Scientist: What surface does this minibinder cover on its target, a family A glycosyl transferase from Cyanophyceae?

The target: MPKVTVVIPAYNAMQFLPETVESVLAQTFSDLELLIVNDGSSDNIVQWANNITDERVKLISQENQGVSAARNTGIMQSNGEYLAFLDADDLWKPTKLEKQILRFEEYPEAGLVYTWTHLVDTFAKPINRVLASRLEGNVWKQILVANMIGNGSSAMVRRSCFQTVGLFDPELSGAADRDMWIRIAVHYPFAVVKEPLTLWRQHTNSMSKKRQEMVKDLRRTIDKNFQSVSFDLLYLQNRSYSYMNLYQAWNSIDEGNIEEAIYFRQQAYRNYPQICLTNNYIRLSLAILLIRFFGTNGYDGMRSLTRFLRWQFLNLVR

The starting binder: SFFFFSFLSRDDMLEFIEEIYKEADTGGSYSAEAVEQLDELKEKLEKGNANEKPARFLLFFFLFFD

The two are predicted to dock like this:
């Protein structure tokens, strides 16, 4: 019986899937099974998978039913004590699984261990953004308001959690992971490996139908999660919308769409005006201003200068 | 502006660092360099004999750019 089951839901993912699978097979933690769940793809995934010689790999094919259904198939076919989920276009550093298992050993009560995440471009080169939350323990209220984990490829989950909270919601897609993490957080503490061992690939799809569908799905997930929240906590729902919009504004900056960034910043303020006092909102506002006056290259140049100056001052703190 | 930061005590700076860390809890992000720099600054300040003036300058930059 493997210690870990890795589940990769795949739908027309052959552009990235071979690299994603290689990052699993190259893990320093070798006691794993890899379940690739082919969710009705029309590419050559079946032919490609037949050529994989590593005996830990299994392809499971089903009719297209969405990412939640594919993840659920992986859970139901799994034999591991722990489940780790990896989207078909993301990557793991070599020590990710090893360090997550060690963290579970240090914190046996934990139901979920996540890692920090480095955002990368389509060529897996760093975009120079790290999601580095340090939250551990009872994180339910915090994750209800904002997804500190970031994406679906970071978490390793103890199998028994799924007996307690059930499976992924088949009616959710892009934010189905957040919904699951919130349900687990009601019952189990979380822990973190404070290293960016998850690489979250960013695609150039701003202004696309796909971006709009993702925002709709995030909002549906927030609405669902607040249906069962006590009346005295419902005020957090608008705060949750605000952080969602603030995050989307930064994605718009990354994609070079300043008008969209202005729109999302405005929505974040409308949802929760106090967000304008946060350092994140202030930095976003300055980024928008600098890009308008100096362009993206000028903004990037000022960022580089600021990082250099911070090193100089840090050396003087001695 | 910088006048605000020029009077921060060591304890004030440590509290500010914790507020920066908490932005990641709500989906905020910083560069890998910034996370490393902040961790190192915190360690130096906790030891209690750090040069505080350059620390205030460093934290001022976390308000504006990463």
């Amino acid at each position: 019986m493997p210690k870990v089951t890795v589940v990769i839901p795949a739908y027309n993912a052959m552009q990235f899937l071979p690299e994603t699978v290689e990052s699993v097979l190259a893990q320093t933690f070798s006691d794993l099974e890899l379940l690739i769940v082919n969710d009705g793809s029309s590419d050559n995934i079946v032919q490609w998978a037949n050529n994989i010689t590593d005996e830990r790999v299994k392809l499971i094919s089903q009719e297209n039913q969405g990412v939640s259904a594919a993840r659920n198939t992986g859970i139901m076919q799994s034999n591991g004590e722990y489940l780790a989920f990896l989207d078909a276009d993301d990557l793991w550093k070599p020590t990710k699984l090893e360090k997550q298992i060690l963290r579970f050993e240090e914190y046996p009560e934990a139901g979920l261990v996540y890692t920090w995440t480095h955002l990368v471009d389509t060529f897996a080169k760093p975009i120079n953004r790290v999601l580095a939350s340090r939250l551990e323990g009872n994180v339910w209220k915090q994750i209800l308001v904002a997804n500190m984990i970031g994406n679906g490829s970071s978490a390793m989950v103890r199998r028994s959690c799924f007996q307690t909270v059930g499976l992924f919601d088949p009616e959710l897609s892009g934010a189905a992971d957040r919904d699951m993490w919130i349900r687990i957080a009601v019952h189990y503490p979380f822990a973190v490996v404070k290293e960016p061992l998850t690489l979250w690939r960013q695609h150039t799809n701003s202004m696309s139908k796909k971006r709009q569908e993702m925002v709709k799905d995030l909002r549906r997930t927030i609405d669902k999660n607040f249906q069962s929240v006590s009346f005295d906590l419902l005020y957090l729902q608008n705060r949750s919308y605000s952080y969602m919009n603030l995050y989307q504004a930064w994605n718009s900056i990354d994609e070079g769409n300043i008008e969209e960034a202005i729109y999302f910043r405005q929505q974040a303020y409308r949802n929760y005006p106090q967000i304008c006092l946060t350092n994140n909102y202030i930095r976003l506002s300055l980024a928008i201003l600098l890009i308008r006056f100096f362009g993206t290259n000028g903004y990037d140049g000022m960022r580089s200068l600021t990082r250099f100056l911070r090193w100089q001052f840090l050396n003087l703190v001695r | 502006s910088f006048f605000f930061f020029s009077f921060l005590s060591r304890d004030d700076m440590l509290e500010f660092i914790e507020e920066i860390y908490k932005e990641a809890d709500t989906g905020g992000s910083y560069s890998a360099e910034a996370v490393e720099q902040l961790d190192e600054l915190k360690e130096k300040l906790e030891k209690g004999n750090a040069n505080e003036k350059p620390a205030r300058f460093l934290l001022f930059f976390f308000l504006f750019f990463d």

Colleague: It covers the target's C-terminal helical region, where hydrophobic side chains lie among arginines, plus neighboring strands and loops. Every structure and outcome here is computed, with no experiment to confirm it. Binder residues run to 66, and all higher numbers belong to the target.

Scientist: Binder Phe57, in helix 4, rests against target Phe313. What's the verdict on phenylalanine 57 to leucine?

Colleague: Indifferent: predicted binding hardly moves, so the starting sequence remains our working design. Leucine still meets Phe313, suggesting that this contact doesn't need an aromatic ring on the binder.

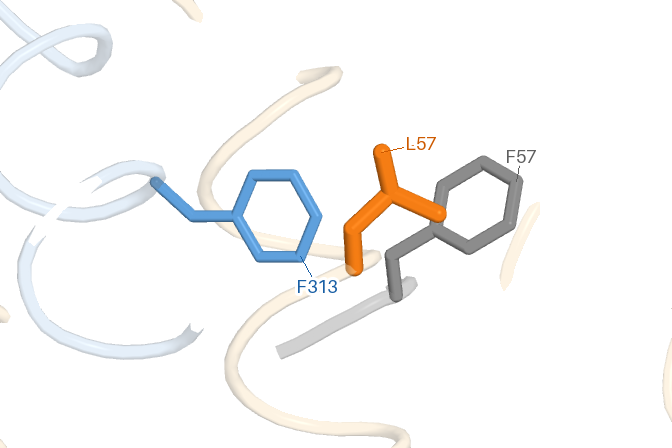
Phenylalanine 57 to leucine beside target Phe313, with the old side chain gray, the new one orange and the target blue. Throughout, dashed lines are the polar contacts of just the one model drawn; the description keeps to bonds found in a majority of the models.

Scientist: Glu40 in helix 3 touches target Leu314, and Phe64 in the tail touches Leu286. Is binding impaired by glutamate 40 to methionine with phenylalanine 64 to leucine?

Colleague: No, it's predicted to be preserved, and the working design stands. Met40 reaches Trp311 as well as Leu314, while Leu64 only grazes Arg283 and Leu286. A gain and a loss may cancel, or neither may matter.

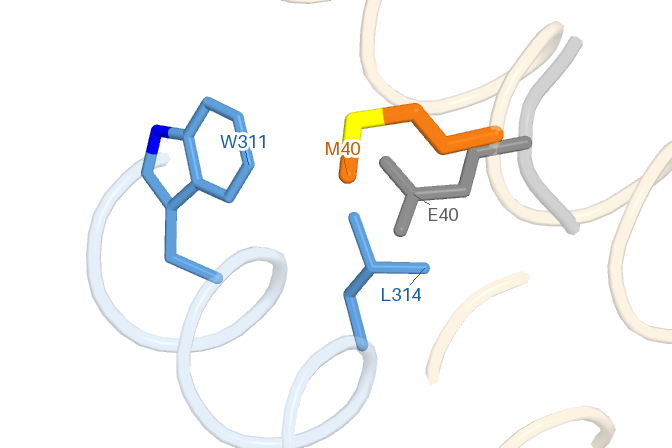
Glutamate 40 to methionine, with target Trp311 and Leu314.

Scientist: Ala24 in helix 2 sits against target Ala132 and Ser133, and Asp39 in helix 3 forms a salt bridge with Arg134. Alanine 24 to lysine with aspartate 39 to leucine: keep or toss?

Colleague: Toss; modelled binding worsens. Lys24 hydrogen-bonds to the Val130 backbone but leaves Ser133, and Leu39 trades the salt bridge for contact with Trp116. Binder Asn51 also loses hold of Val317. Those losses could explain it, though neither change can be blamed alone.

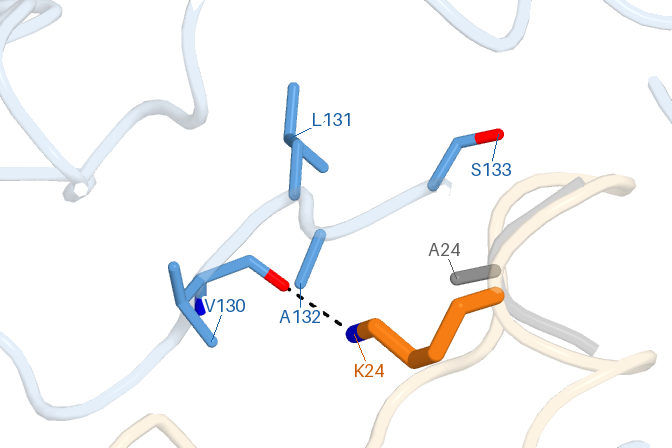
Alanine 24 to lysine, with target Val130 through Ser133.

Scientist: Glu23 in helix 2 touches target Asn279, hydrogen-bonds to the Asn280 backbone and pairs with Arg283. Would a glutamate 23 to tyrosine mutant beat the working design?

Colleague: Probably not; they come out even, so glutamate stays. Tyrosine lies against Asn280 and Arg283, and that packing may make up for the lost polar bonds.

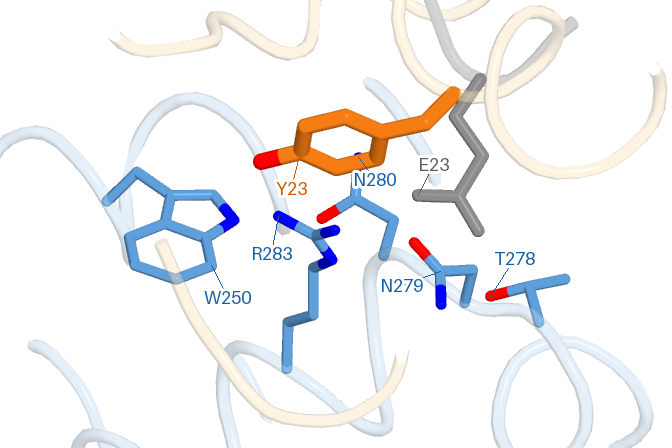
Glutamate 23 to tyrosine, with target Asn279, Asn280 and Arg283.

Scientist: In helix 3, Ala32 skims target His118, Asn128 and Val130. Lys44 bonds to the Leu314 backbone and touches Val317 and the like-charged Arg318. Imagine alanine 32 to leucine with lysine 44 to arginine. How would affinity compare?

Colleague: Predicted affinity is higher, and both changes enter the working design. Leu32 nestles against His118 and Pro196, while Arg44 retains only its contact with Arg318. Leucine plausibly fills space that alanine leaves open, but this mutant can't separate the two effects.

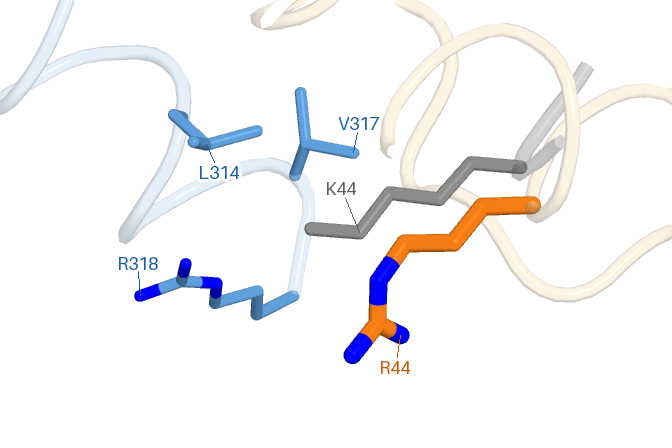
Lysine 44 to arginine, with target Leu314, Val317 and Arg318.

Scientist: In the tail, Phe65 now contacts target Leu286, Leu290, Tyr299, Met302 and Arg303. Asp66 pairs with Arg307 and Arg310, and its backbone bonds to Arg303. How does phenylalanine 65 to methionine with aspartate 66 to alanine affect recognition?

Colleague: It looks essentially the same in the prediction, so neither is adopted. Met65 occupies much the same patch and bonds through its backbone to Arg310, while Ala66 gives up the salt bridges. They seem dispensable, at least alongside methionine.

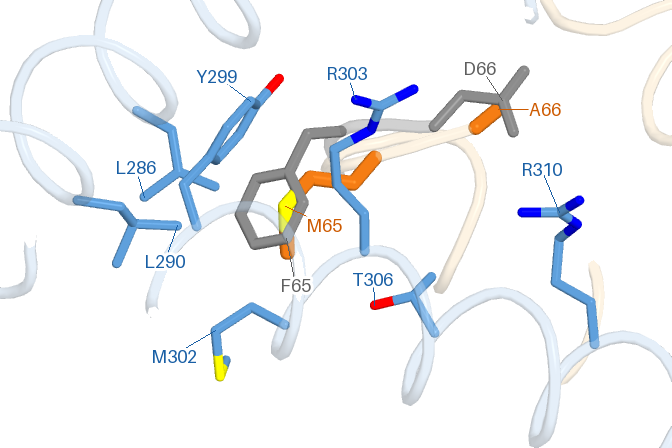
Phenylalanine 65 to methionine and aspartate 66 to alanine, with target Leu290, Tyr299, Met302, Arg303 and Arg310.

Scientist: Gln37 in helix 3 hydrogen-bonds to target Arg310 and touches Leu314. What's the verdict on glutamine 37 to glutamate?

Colleague: No real difference in computed binding, so glutamine remains. Glutamate keeps the Leu314 contact and forms a salt bridge with Arg310, though binder Glu33 loses Trp311. One polar link to Arg310 apparently substitutes for another.

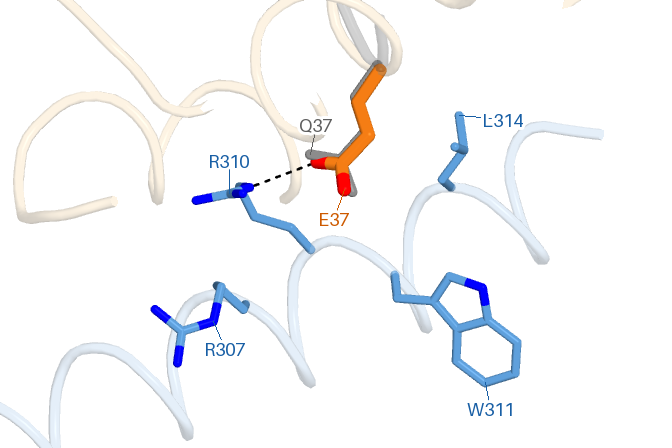
Glutamine 37 to glutamate, with target Arg307, Arg310, Trp311 and Leu314.

Scientist: Phe61 in helix 4 lies against target Thr306, Leu309, Arg310 and Phe313. Is binding impaired by phenylalanine 61 to leucine?

Colleague: Not at all; it's predicted to be enhanced, and Leu61 joins the working design. Leucine touches the same residues, so the contacts don't explain the gain. Perhaps the smaller side chain fits more comfortably.

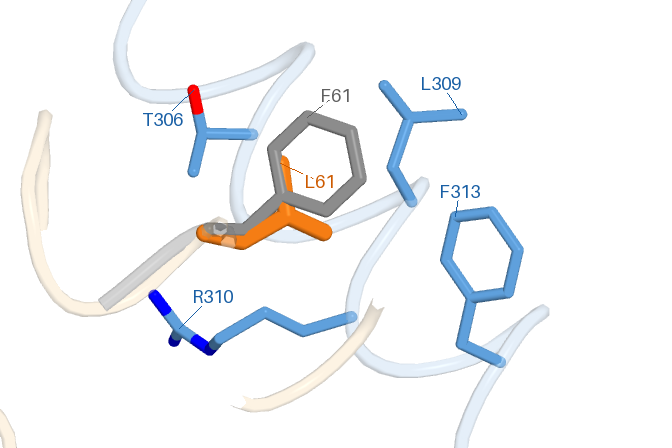
Phenylalanine 61 to leucine, with target Thr306, Leu309, Arg310 and Phe313.

Scientist: Leu58, on that same binder helix, presses against target Arg310 and Leu314. Leucine 58 to alanine: keep or toss?

Colleague: Toss; expected binding weakens. Alanine scarcely reaches Arg310 and Phe313, and binder Leu41 loses Val317. Leucine's bulk probably fills a gap between the helices.

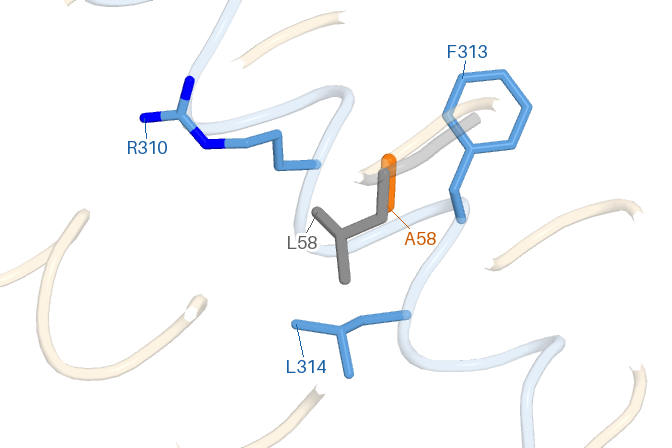
Leucine 58 to alanine, with target Arg310, Phe313 and Leu314.

Scientist: Asp25 in helix 2 hydrogen-bonds to target Ser133 and touches Leu135. If built, would an aspartate 25 to asparagine mutant beat the working design?

Colleague: Probably not; it falls short in the model and is dropped. Asparagine keeps both contacts, although binder Ala24 slips off Ser133. The negative charge may matter, but the contacts offer no clear explanation.

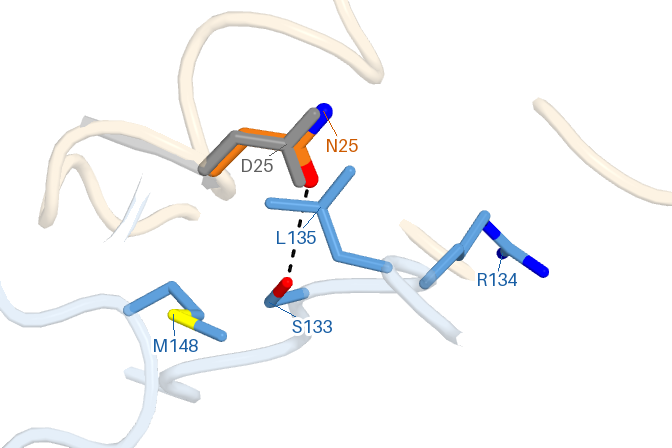
Aspartate 25 to asparagine, with target Ser133, Arg134, Leu135 and Met148.

Scientist: Return to Gln37, which bonds to target Arg310 and touches Leu314. How would affinity compare with only glutamine 37 to valine?

Colleague: It's predicted to be lower, so glutamine stays. Valine contacts Trp311 and Leu314, but its side chain can't hydrogen-bond to Arg310. Since glutamate is tolerated, this position probably needs a polar group that reaches the arginine. Valine also suits helices less well.

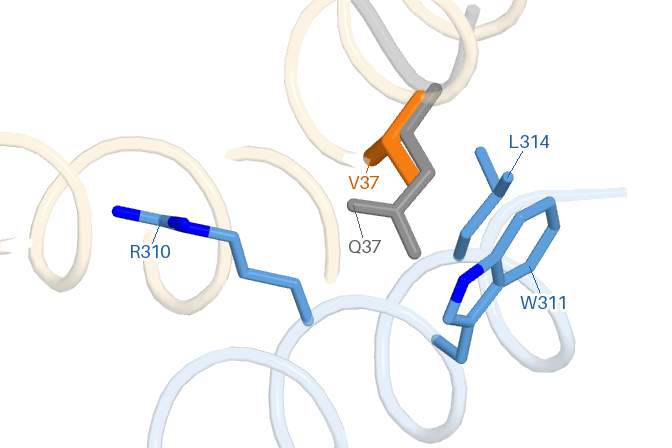
Glutamine 37 to valine, with target Arg310, Trp311 and Leu314.

Scientist: Gly27, in the loop after helix 2, just brushes target Tyr247. I wonder what glycine 27 to alanine does to recognition.

Colleague: Modelled recognition suffers, and glycine is retained. Alanine makes only glancing contact with Leu131, Asn147 and Tyr247, while binder Glu40 loses a salt bridge with Arg318. The loop may need a backbone shape that glycine adopts more easily.

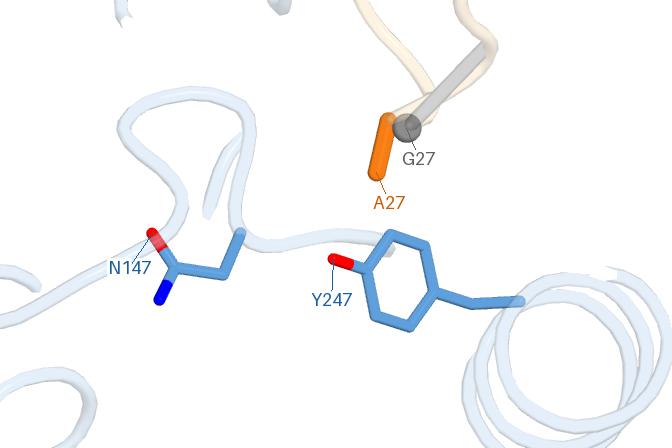
Glycine 27 to alanine, with target Asn147 and Tyr247.

Scientist: Ala34 in helix 3 only just reaches target Arg310. What's the verdict on alanine 34 to aspartate?

Colleague: Unfavorable: weaker predicted binding, so it's set aside. Aspartate gains a salt bridge with Arg310, but binder Gln37 and Asp66 lose their bonds to that arginine. The new charge seems to compete for a partner that is already engaged.

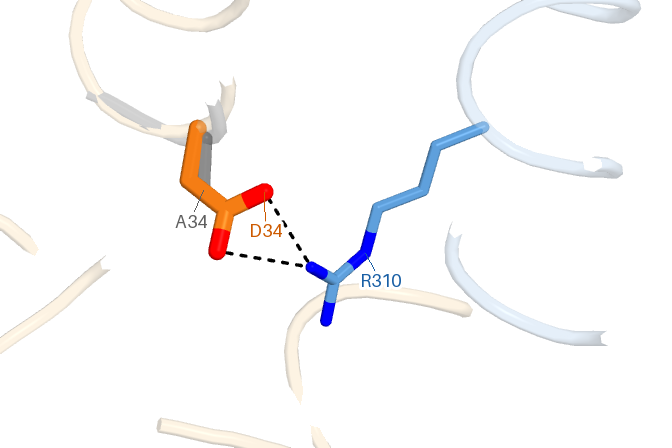
Alanine 34 to aspartate, with target Arg310.

Scientist: Phe65 still sits among target Leu286, Leu290, Tyr299, Met302 and Arg303. Is binding impaired by phenylalanine 65 to proline?

Colleague: No, computed binding improves, and proline is carried forward. It keeps Leu286, Tyr299 and Arg303, adds Ala287, and releases Leu290 and Met302. The backbone bond from binder Asp66 shifts from Arg303 to Arg307. Proline may steady the tail in a way that phenylalanine and methionine don't.

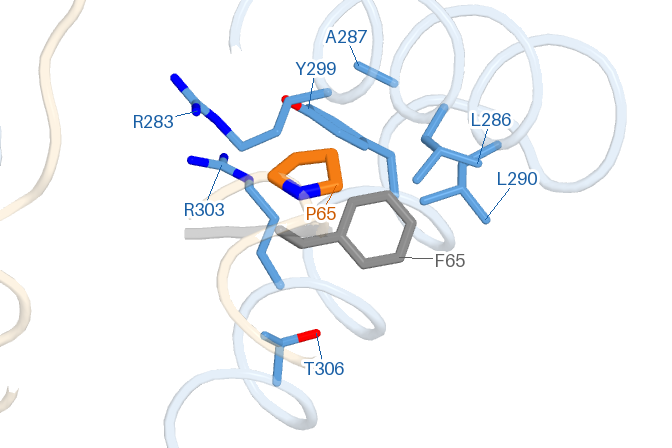
Phenylalanine 65 to proline, with target Leu286, Ala287, Leu290, Tyr299 and Arg303.

Scientist: Which design comes out best overall?

Colleague: The one combining alanine 32 to leucine, lysine 44 to arginine, phenylalanine 61 to leucine and phenylalanine 65 to proline. It is predicted to bind far better than the start, with a confidently modelled interface.

Its sequence: SFFFFSFLSRDDMLEFIEEIYKEADTGGSYSLEAVEQLDELKERLEKGNANEKPARFLLFLFLFPD

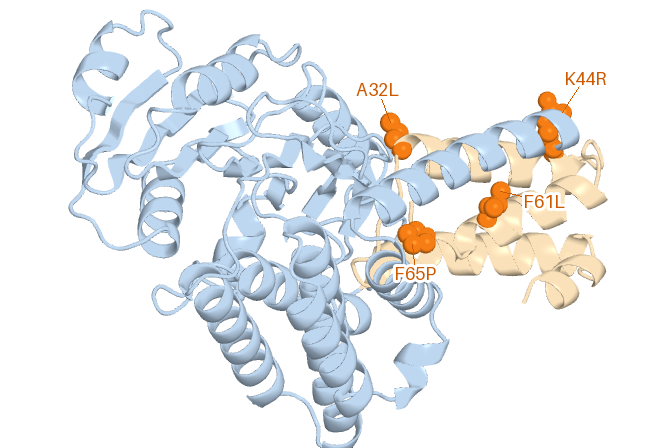
The final complex, with the target pale blue, the binder pale orange and side chains that differ from the start as orange spheres.

Scientist: So what does this target want from a binder?

Colleague: Along its C-terminal helices, the predictions favor hydrophobic side chains of suitable size: leucine at binder positions 58 and 61, then proline at 65. Position 37 does best with glutamine or glutamate reaching target Arg310. They also favor Asp25 against the target's Ser133 loop, and Leu32 beside His118, though that is supported only together with Arg44. Positions 23 and 57 look more forgiving.

They argue against shrinking Leu58 to alanine, putting valine at 37, swapping Asp25 for asparagine, enlarging Gly27, or combining Lys24 with Leu39. They also disfavor aspartate at 34, where a new salt bridge displaces the binder's existing bonds to Arg310.